# Editing an antibody Fv against a ferroxidase

The target is a ferroxidase from Metschnikowiaceae: MSSLFRLVPRRLISGRTLVLSRRSLLLPLNSGRRLPRPTAIFVRSAVSTSGEHVEQLIDPLSDNEYSRAANTYLESLSDELEELAETFPQLDVELSSGVMTLSVGDLTYVINKQPPNKQIWLSSPISGPKRFDMIGGRWVTLRDGSALTDLLREELSAQLGDDVELPLEA

The starting Fv, numbered sequentially along each chain: VH: EVQLLESGGGLVQPGGSLRLSCAASGFSISDYGMSWVRQAPGKGLEWVSAIGGKLGVIYYADSVKGRFTISRDNSKNTLYLQMNSLRAEDTAVYYCAKERGASQTFEFWGQGTLVTVSS VL: DIQMTQSPSSLSASVGDRVTITCRASQSIDNFLNWYQQKPGKAPKLLIYAANLLYSGVPSRFSGSGSGTDFTLTISSLQPEDFATYYCQQEITDPTTFGQGTKVEIK

This is the structural model for those sequences.
């Protein structure tokens, strides 16, 4: 099975260079250590559909493809959050063993891989827990169609009192 | 103000059918996950079925799969549950519930409609 | 399916008492745990989400704690309006499941 969706976005986005330069503030630790156009995948039927159609929405990933996509996402997110923390000292991010802990003052987000489900999970101190699948090259929750990056952008902007940009491609 | 109002419950014989409605106001049902949750007399809560927000993904409990159909009419802001091949164990108050954000946290509930399946 | 077991099934308490209700999951559910209150003849109301986050408008005498498999709902000083049945719910896996309920009655 071809992996066309993976080849283009991820290779073009291996932005370790930009964000790794910002991590030097953290002590000599750890990060490296370290696009097709989305086809509208929509279930549009005048007839209600069963949950068995959910597999048709989710991008088929091998275990290795999942691991690379999830690791790439979390590493890119960590890099962008570390850069954001240079402006907002209440932010502190740590990524270790596929688990990201993001502090915003007294609030704590946890964002982690869930390999058995090929998902990324979010524990938001604001909106509660969420699960994201790879859909059309993005991490998206089937519950309402929200993308993980958009949700984080919205919640962090509200918490910081300023519009934040998380320029992530997935 | 969010409001959910169920209707369509009643007395039906085994093997019969009913359609439940849940009229929503104060939000668009196309934007949020919606669930049906039931409670048999004197018993606890049991999730029955859900339809997701914009993607409209549909879920059923195993006990109702193949017999019940969840749907919605976004122009009427109304959720439906078509219940076919009803059994005595389907007797319950049926609640319509709105999910909070992108989770199955049920932040708003209707008052429920009673379905009784009896000979 | 993940089974949720509440303890006790019922309890009697006086106004002003500290009440503790426990909920145990058959496998880890991290913090994907909600608490609801239900009064007779009424729909459930959300009290706590994400194990310990208080829902808007819920009095601060309610609190939640725990993670993994063991969770607690605490009412620090029971009020007359708190006599109800309380349910926990996991939402980590489909199908979402509820505990069997804990009825809190006036002594």
């Amino acid at each position: 099975m071809s992996s066309l969706f993976r080849l283009v976005p991820r290779r073009l986005i291996s932005g370790r260079t930009l964000v790794l330069s910002r991590r030097s503030l953290l002590l000599p630790l750890n990060s490296g250590r370290r696009l097709p156009r989305p086809t509208a995948i929509f279930v549009r039927s005048a007839v209600s559909t069963s949950g068995e159609h959910v597999e048709q929405l989710i991008d088929p990933l091998s275990d290795n493809e999942y691991s690379r996509a999830a690791n790439t996402y979390l590493e890119s997110l960590s890099d962008e959050l570390e850069e954001l923390a240079e402006t907002f000292p209440q932010l502190d991010v740590e990524l270790s063993s596929g688990v990201m802990t993001l502090s915003v003052g007294d609030l704590t987000y946890v964002i982690n891989k869930q390999p058995p489900n090929k998902q990324i999970w979010l524990s938001s101190p604001i909106s509660g827990p969420k699960r994201f699948d790879m859909i059309g090259g993005r991490w998206v929750t089937l519950r309402d169609g929200s993308a993980l990056t958009d949700l984080l952008r919205e919640e962090l902007s509200a918490q910081l009192g300023d519009d934040v940009e998380l320029p992530l491609e997935a | 103000e969010v409001q959910l109002l169920e209707s369509g419950g009643g007395l039906v014989q085994p093997g019969g059918s009913l359609r439940l409605s849940c009229a929503a106001s104060g939000f668009s049902i196309s934007d949020y996950g919606m669930s049906w949750v039931r409670q048999a007399p004197g018993k606890g809560l049991e999730w029955v079925s859900a339809i997701g927000g914009k993607l409209g993904v549909i879920y059923y409990a195993d006990s109702v799969k193949g017999r019940f159909t969840i749907s919605r009419d976004n122009s009427k802001n109304t959720l439906y549950l078509q219940m076919n091949s009803l059994r005595a164990e389907d007797t319950a108050v049926y609640y319509c519930a709105k999910e909070r954000g992108a989770s199955q946290t049920f932040e708003f509930w209707g008052q429920g409609t009673l379905v009784t399946v009896s000979s | 399916d993940i089974q949720m077991t509440q303890s006790p099934s019922s309890l009697s308490a006086s106004v002003g008492d500290r009440v503790t209700i426990t909920c145990r999951a058959s496998q880890s559910i991290d913090n994907f745990l909600n608490w609801y209150q239900q009064k007779p003849g009424k729909a459930p109301k959300l009290l706590i989400y994400a194990a310990n986050l208080l829902y808007s408008g819920v009095p601060s005498r309610f609190s939640g704690s725990g993670s993994g498999t063991d969770f607690t709902l605490t009412i620090s000083s029971l009020q007359p309006e708190d006599f109800a049945t309380y349910y926990c719910q996991q939402e980590i896996t489909d199908p979402t499941t509820f505990g069997q309920g804990t009825k809190v009655e006036i002594k």

All structures and changes in binding here come from computation, not measurement.

## CDR-H2 and the light-chain contacts

Problem: Evaluate how VH G52E affects binding compared with the starting design, the first reference.

Solution: It is predicted to underperform by far. Gly52 only grazes target Leu142 and Arg143, and with glutamate the complex cannot be modelled reliably. There may be little room for a side chain here.

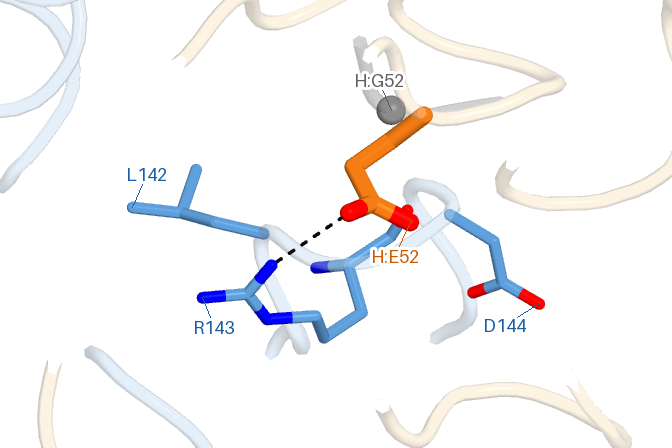
VH G52E beside target Leu142, Arg143 and Asp144, with the old side chain gray, the new one orange and target residues blue. The close-ups each come from a single predicted structure, whose polar contacts are dashed; the discussion ignores those that don't recur across predictions.

Problem: Assess whether VL F32R damages binding.

Solution: It does; predicted binding suffers severely. Phe32 rests against target Trp121 and Pro129, whereas arginine yields no dependable pose. A flexible, charged side chain is probably a poor partner for these rings.

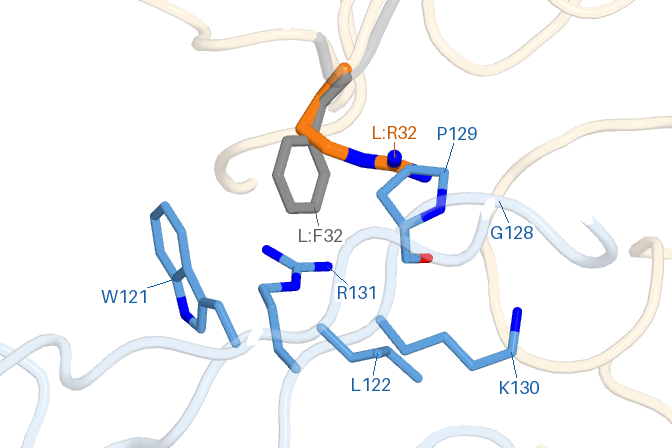
VL F32R, overlaid on the reference pose, near target Trp121 and Pro129.

Problem: Does the variant with VH L55F, I58Y and S103D lose or gain affinity?

Solution: It loses predicted affinity. In the reference, Leu55 contacts target Leu142 and Gly145, Ile58 lies along target Thr49 to Gly51, and Ser103 brushes target Pro129, Lys130 and Arg143. The variant's placement is uncertain, and no single edit can be blamed.

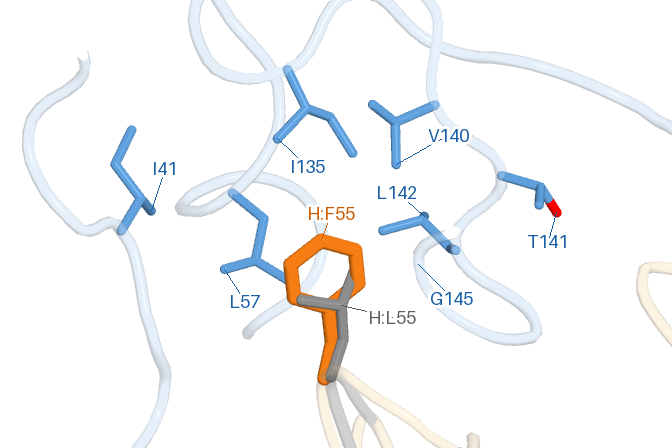
VH L55F, overlaid on the reference pose, near target Leu142 and Gly145.

Problem: Is VL Y49L bad news for binding?

Solution: Yes, the prediction is very bad news. This framework tyrosine hydrogen-bonds to the backbone of target Ile126 and lies against Gly128. Leucine lacks both hydroxyl and ring, which may explain why no convincing pose emerges.

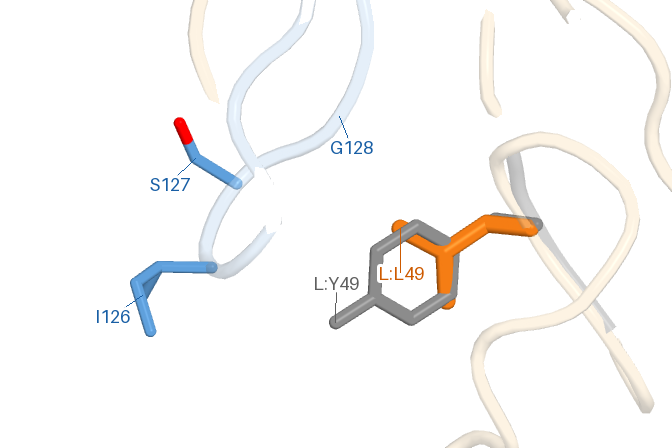
VL Y49L, overlaid on the reference pose, beside target Ile126, Ser127 and Gly128.

Problem: Is VH G53A with VL T93A an upgrade over the reference?

Solution: No, it is a predicted downgrade. VH Ala53 keeps the backbone hydrogen bond with target Arg143 and adds contact with Asp144, while VL residue 93 still only skims target Arg131. The pose moves, but these contacts do not explain the loss.

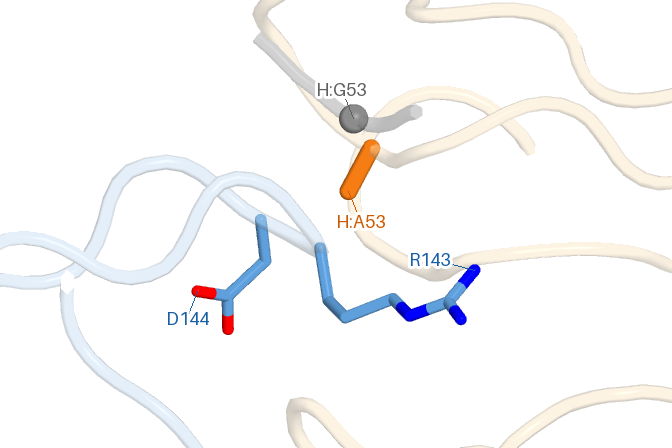
VH G53A beside target Arg143 and Asp144.

Problem: Would the Fv bind better or worse after VH V57A and I58Y?

Solution: Far better, by prediction, and this variant becomes the reference. Alanine loosens valine's packing against target Val54 and Leu142. Tyr58 lies against target Ser50 and Gly51, replacing isoleucine's packing with Thr49 and Ser50 and its backbone bond with Gly51.

As the Fv moves, VH Lys54 and Ala102 gain backbone hydrogen bonds to target Asp144, and VH Tyr59 meets target Val54. Target Arg143 loses its hydrogen bond with VH Gln104 and its salt bridge with VL Asp94. The benefit may come from this repositioning, with neither edit isolated.

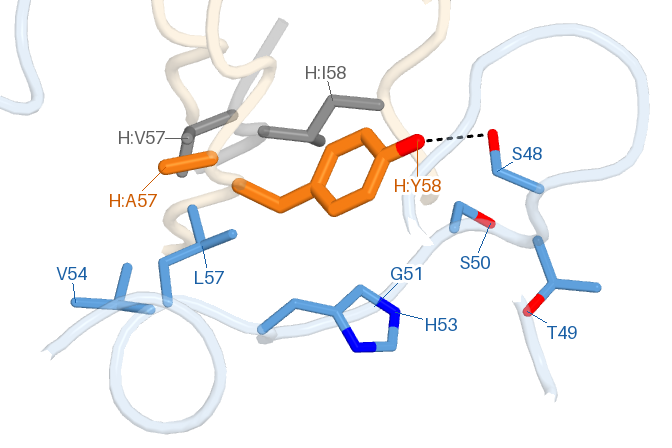
VH I58Y and V57A near target Ser50, Gly51, Val54 and Leu57.

Problem: Evaluate how VH K54G and Y58K with VL L53I compare with the new reference.

Solution: They are expected to underperform it greatly, with no trustworthy pose. The edits affect VH Lys54, backbone-bonded to target Asp144, VH Tyr58 on target Ser50 and Gly51, and VL Leu53 on target Pro125. Glycine might slacken the loop, but any of the three could be responsible.

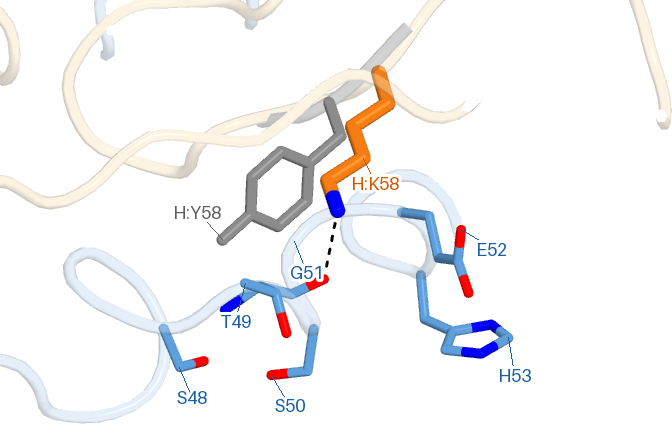
VH Y58K beside target Ser48 to His53.

## CDR-H3, CDR-H2 and CDR-L3

Problem: Assess whether VH G101F damages binding.

Solution: It doesn't; predicted binding improves, and the edit joins the reference. Phe101 keeps glycine's backbone hydrogen bond to target Lys130 and reaches Ser146 and Leu151, plausibly burying more nonpolar surface. In the adjusted pose, VL Asn31 trades its bond to target Ser123 for contact with Pro129. VH Arg100 releases target Ser127, and VL Tyr49 leaves target Gly128.

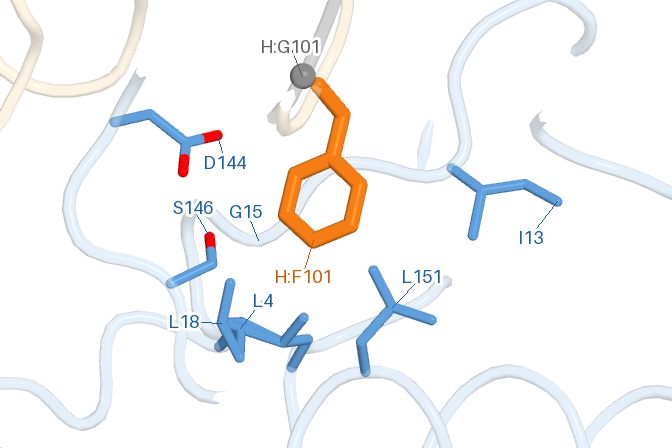
VH G101F near target Ser146 and Leu151, with the earlier binder overlaid on the new pose.

Problem: Does reverting with VH A57V and Y58I lose or gain affinity?

Solution: It loses computed affinity. In the reference, Tyr58 hydrogen-bonds to the backbone of target Ser50 and contacts Ser50, Gly51 and His53, whereas isoleucine finds no lasting partner. Residue 57 makes only glancing contact either way. VH Tyr59 also leaves target Val54, although VH Phe101 gains contact with target Asp144.

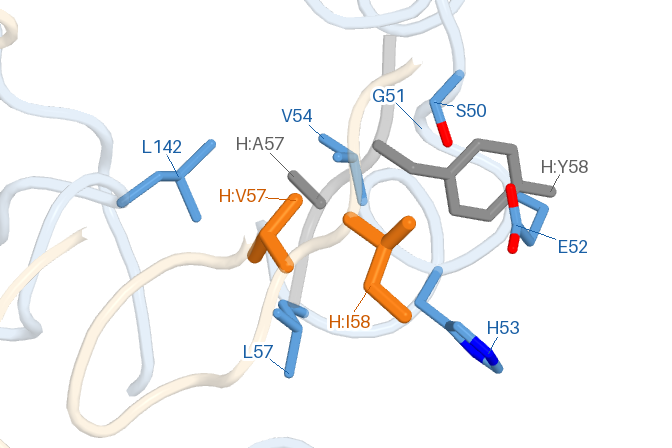
VH Y58I and A57V near target Ser50, Gly51, His53 and Val54.

Problem: Is VH A57V with F101K an upgrade?

Solution: No, it is modelled as a sideways move, so the reference stands. Lys101 retains the contacts with target Lys130 and Leu151, gives up Ser146 and forms a salt bridge with Glu154. Val57 settles against target Val54, while VH Tyr58 loses its packing with target Ser50. Gains and losses may cancel.

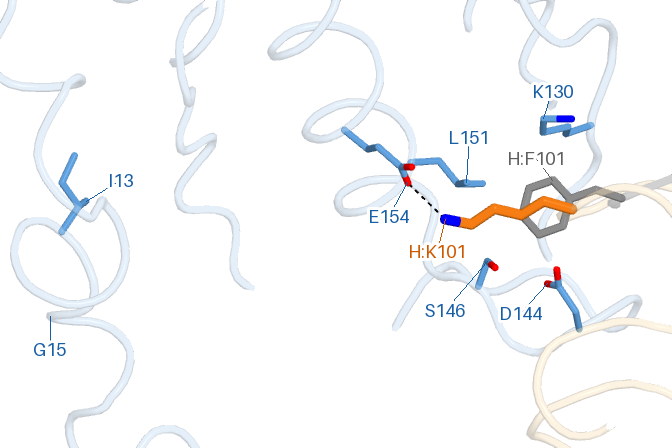
VH F101K near target Lys130, Leu151 and Glu154.

Problem: Would the Fv bind better or worse after VH A57V alone?

Solution: Worse, according to the prediction. Alanine brushes target Val54, Leu57 and Leu142, and valine, in a shifted pose, brushes only the last two. That small difference explains little, but the result suggests that F101K offsets a cost of valine in the previous variant.

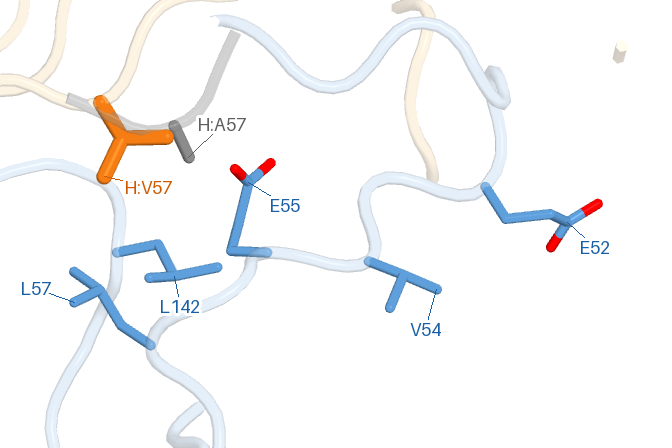
VH A57V near target Val54, Leu57 and Leu142.

Problem: Evaluate how VH G53P and A57N with VL E91T affect binding.

Solution: The variant is predicted to fall far below the reference and cannot be placed reliably. In the reference, the backbones of VH Gly53 and VL Glu91 bond to target Arg143 and Arg131, respectively. Proline restricts the backbone and removes its amide hydrogen, while asparagine brings polarity near target Val54, Leu57 and Leu142. Either could hurt, as could the VL edit.

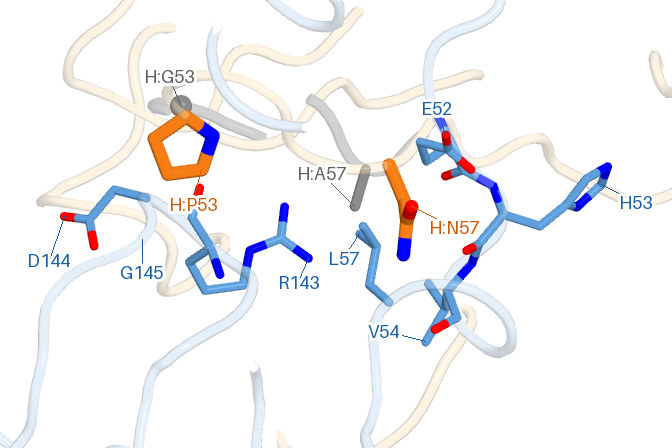
VH A57N and G53P, overlaid on the reference pose, near target Val54, Leu57 and Arg143.

Problem: Assess whether combining VH A57V and F101K with VL I92V damages binding.

Solution: It doesn't; computed binding improves, and all three edits enter the reference. VH Val57 now presses against target Val54 and Leu57, and VH Lys101 again pairs with target Glu154. VL Val92, like isoleucine, contacts target Trp121 and bonds through its backbone to Arg131.

Since the two VH edits alone merely match the reference, I92V appears to tip the balance. Its smaller side chain may permit the new pose, in which VL Phe32 reaches target Lys130 and VL Asp94 regains its salt bridge with target Arg143.

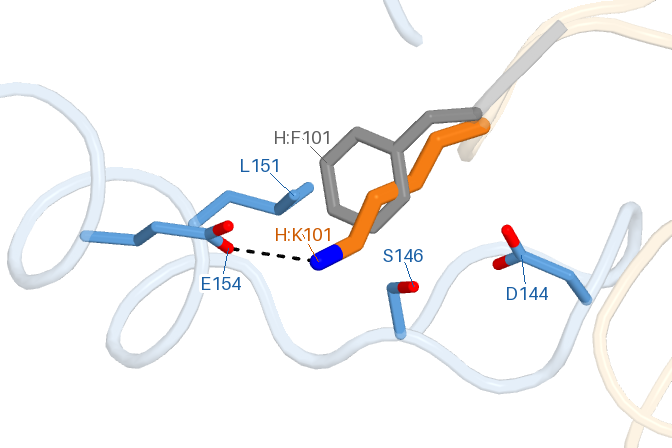
VH F101K near target Leu151 and Glu154, with the earlier binder overlaid on the new pose.

## Around target Ser50, Arg131 and Arg143

Problem: Does the variant with VH G56K and Y58N lose or gain affinity?

Solution: Neither gain nor loss is predicted, and the reference stays. Asn58 contacts target Ser48, replacing tyrosine's packing with Ser50 and hydrogen bond to the Gly51 backbone. Lys56 grazes target Val47, where glycine has no regular partner. This stretch of the target seems to accept alternative contacts.

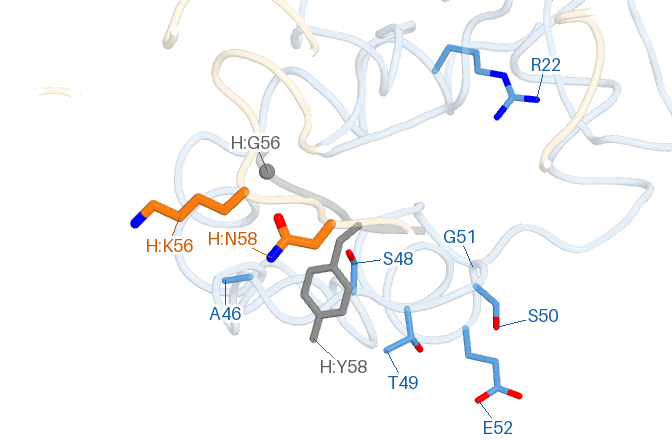
VH Y58N and G56K near target Ser48, Ser50 and Gly51.

Problem: Is VL T93R bad news for binding?

Solution: No, the prediction is neither good nor bad, and the edit is not kept. Both residues only skim target Arg131, suggesting a peripheral position. VH Lys65 gains contact with target Thr49 as the pose shifts, without evident benefit.

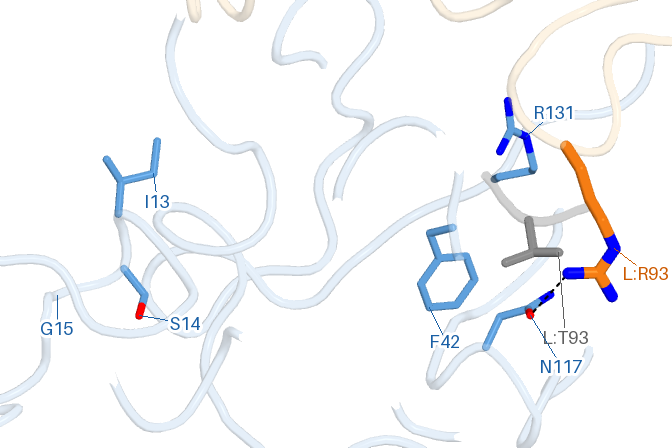
VL T93R near target Asn117 and Arg131.

Problem: Are VH Y32R and G52W with VL D94S an upgrade?

Solution: No, they are a large predicted downgrade. VH Trp52 spreads over target Leu142 to Gly145 and bonds to the Leu142 backbone. However, VH Gly53 and Lys54 lose their backbone bonds to that loop, and VH Leu55 leaves target Leu142, again suggesting crowding at position 52.

VL Ser94 also gives up the salt bridges with target Arg131 and Arg143, and VH Arg32 loses tyrosine's faint contact with target Asp144. The separate costs are unknown.

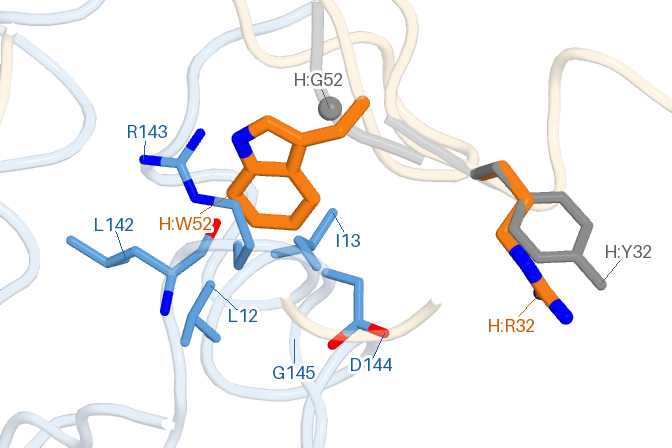
VH G52W and Y32R near target Leu142 to Gly145, with the earlier binder overlaid on the new pose.

Problem: Would the Fv bind better or worse after VH Y58L?

Solution: Neither; binding is expected to be similar, and tyrosine stays. Leucine exchanges the contacts with target Ser50 and Gly51 for light touches on Ala46 and Thr49. Tyrosine's interactions therefore appear dispensable in this reference.

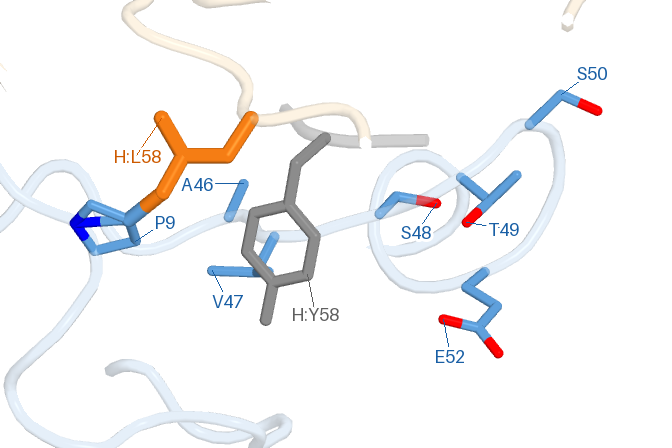
VH Y58L near target Ala46, Thr49 and Ser50.

## The whole interface

The best design carries VH I58Y, VH G101K and VL I92V, and is predicted to bind far better than the start, with a confidently modelled interface: VH: EVQLLESGGGLVQPGGSLRLSCAASGFSISDYGMSWVRQAPGKGLEWVSAIGGKLGVYYYADSVKGRFTISRDNSKNTLYLQMNSLRAEDTAVYYCAKERKASQTFEFWGQGTLVTVSS VL: DIQMTQSPSSLSASVGDRVTITCRASQSIDNFLNWYQQKPGKAPKLLIYAANLLYSGVPSRFSGSGSGTDFTLTISSLQPEDFATYYCQQEVTDPTTFGQGTKVEIK

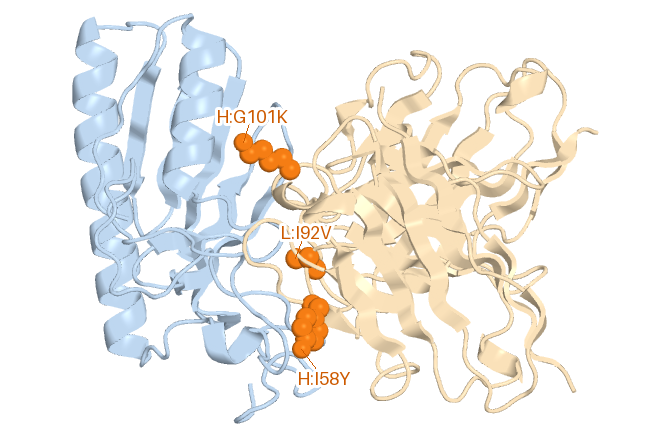
The final complex, with the target pale blue, the binder pale orange and side chains that differ from the start as orange spheres.

The predictions favor a CDR-H2 that fits closely against target Leu142 to Gly145, with glycine at VH 52, backbone bonds from VH Gly53 and Lys54, and packing from VH Leu55. Acidic side chains meet the target's arginines: VH Glu99 pairs with Arg143, and VL Asp94 with both Arg131 and Arg143.

They also favor a long side chain at VH 101 that reaches target Leu151, with lysine adding a salt bridge to target Glu154. In VL, the preferred residues are aromatic Phe32 against target Trp121 and Pro129, Tyr49 bonding to the target Ile126 backbone, and compact Val92, at least alongside VH Val57 and Lys101. The choices at VH 57 and 58 depend on context, while VL 93 tolerates arginine.

The edits to avoid, on these predictions, are bulk at VH 52, arginine at VL 32 and leucine at VL 49. Replacing VH Gly53 or VL Asp94 also looks risky, although that evidence comes only from combined edits.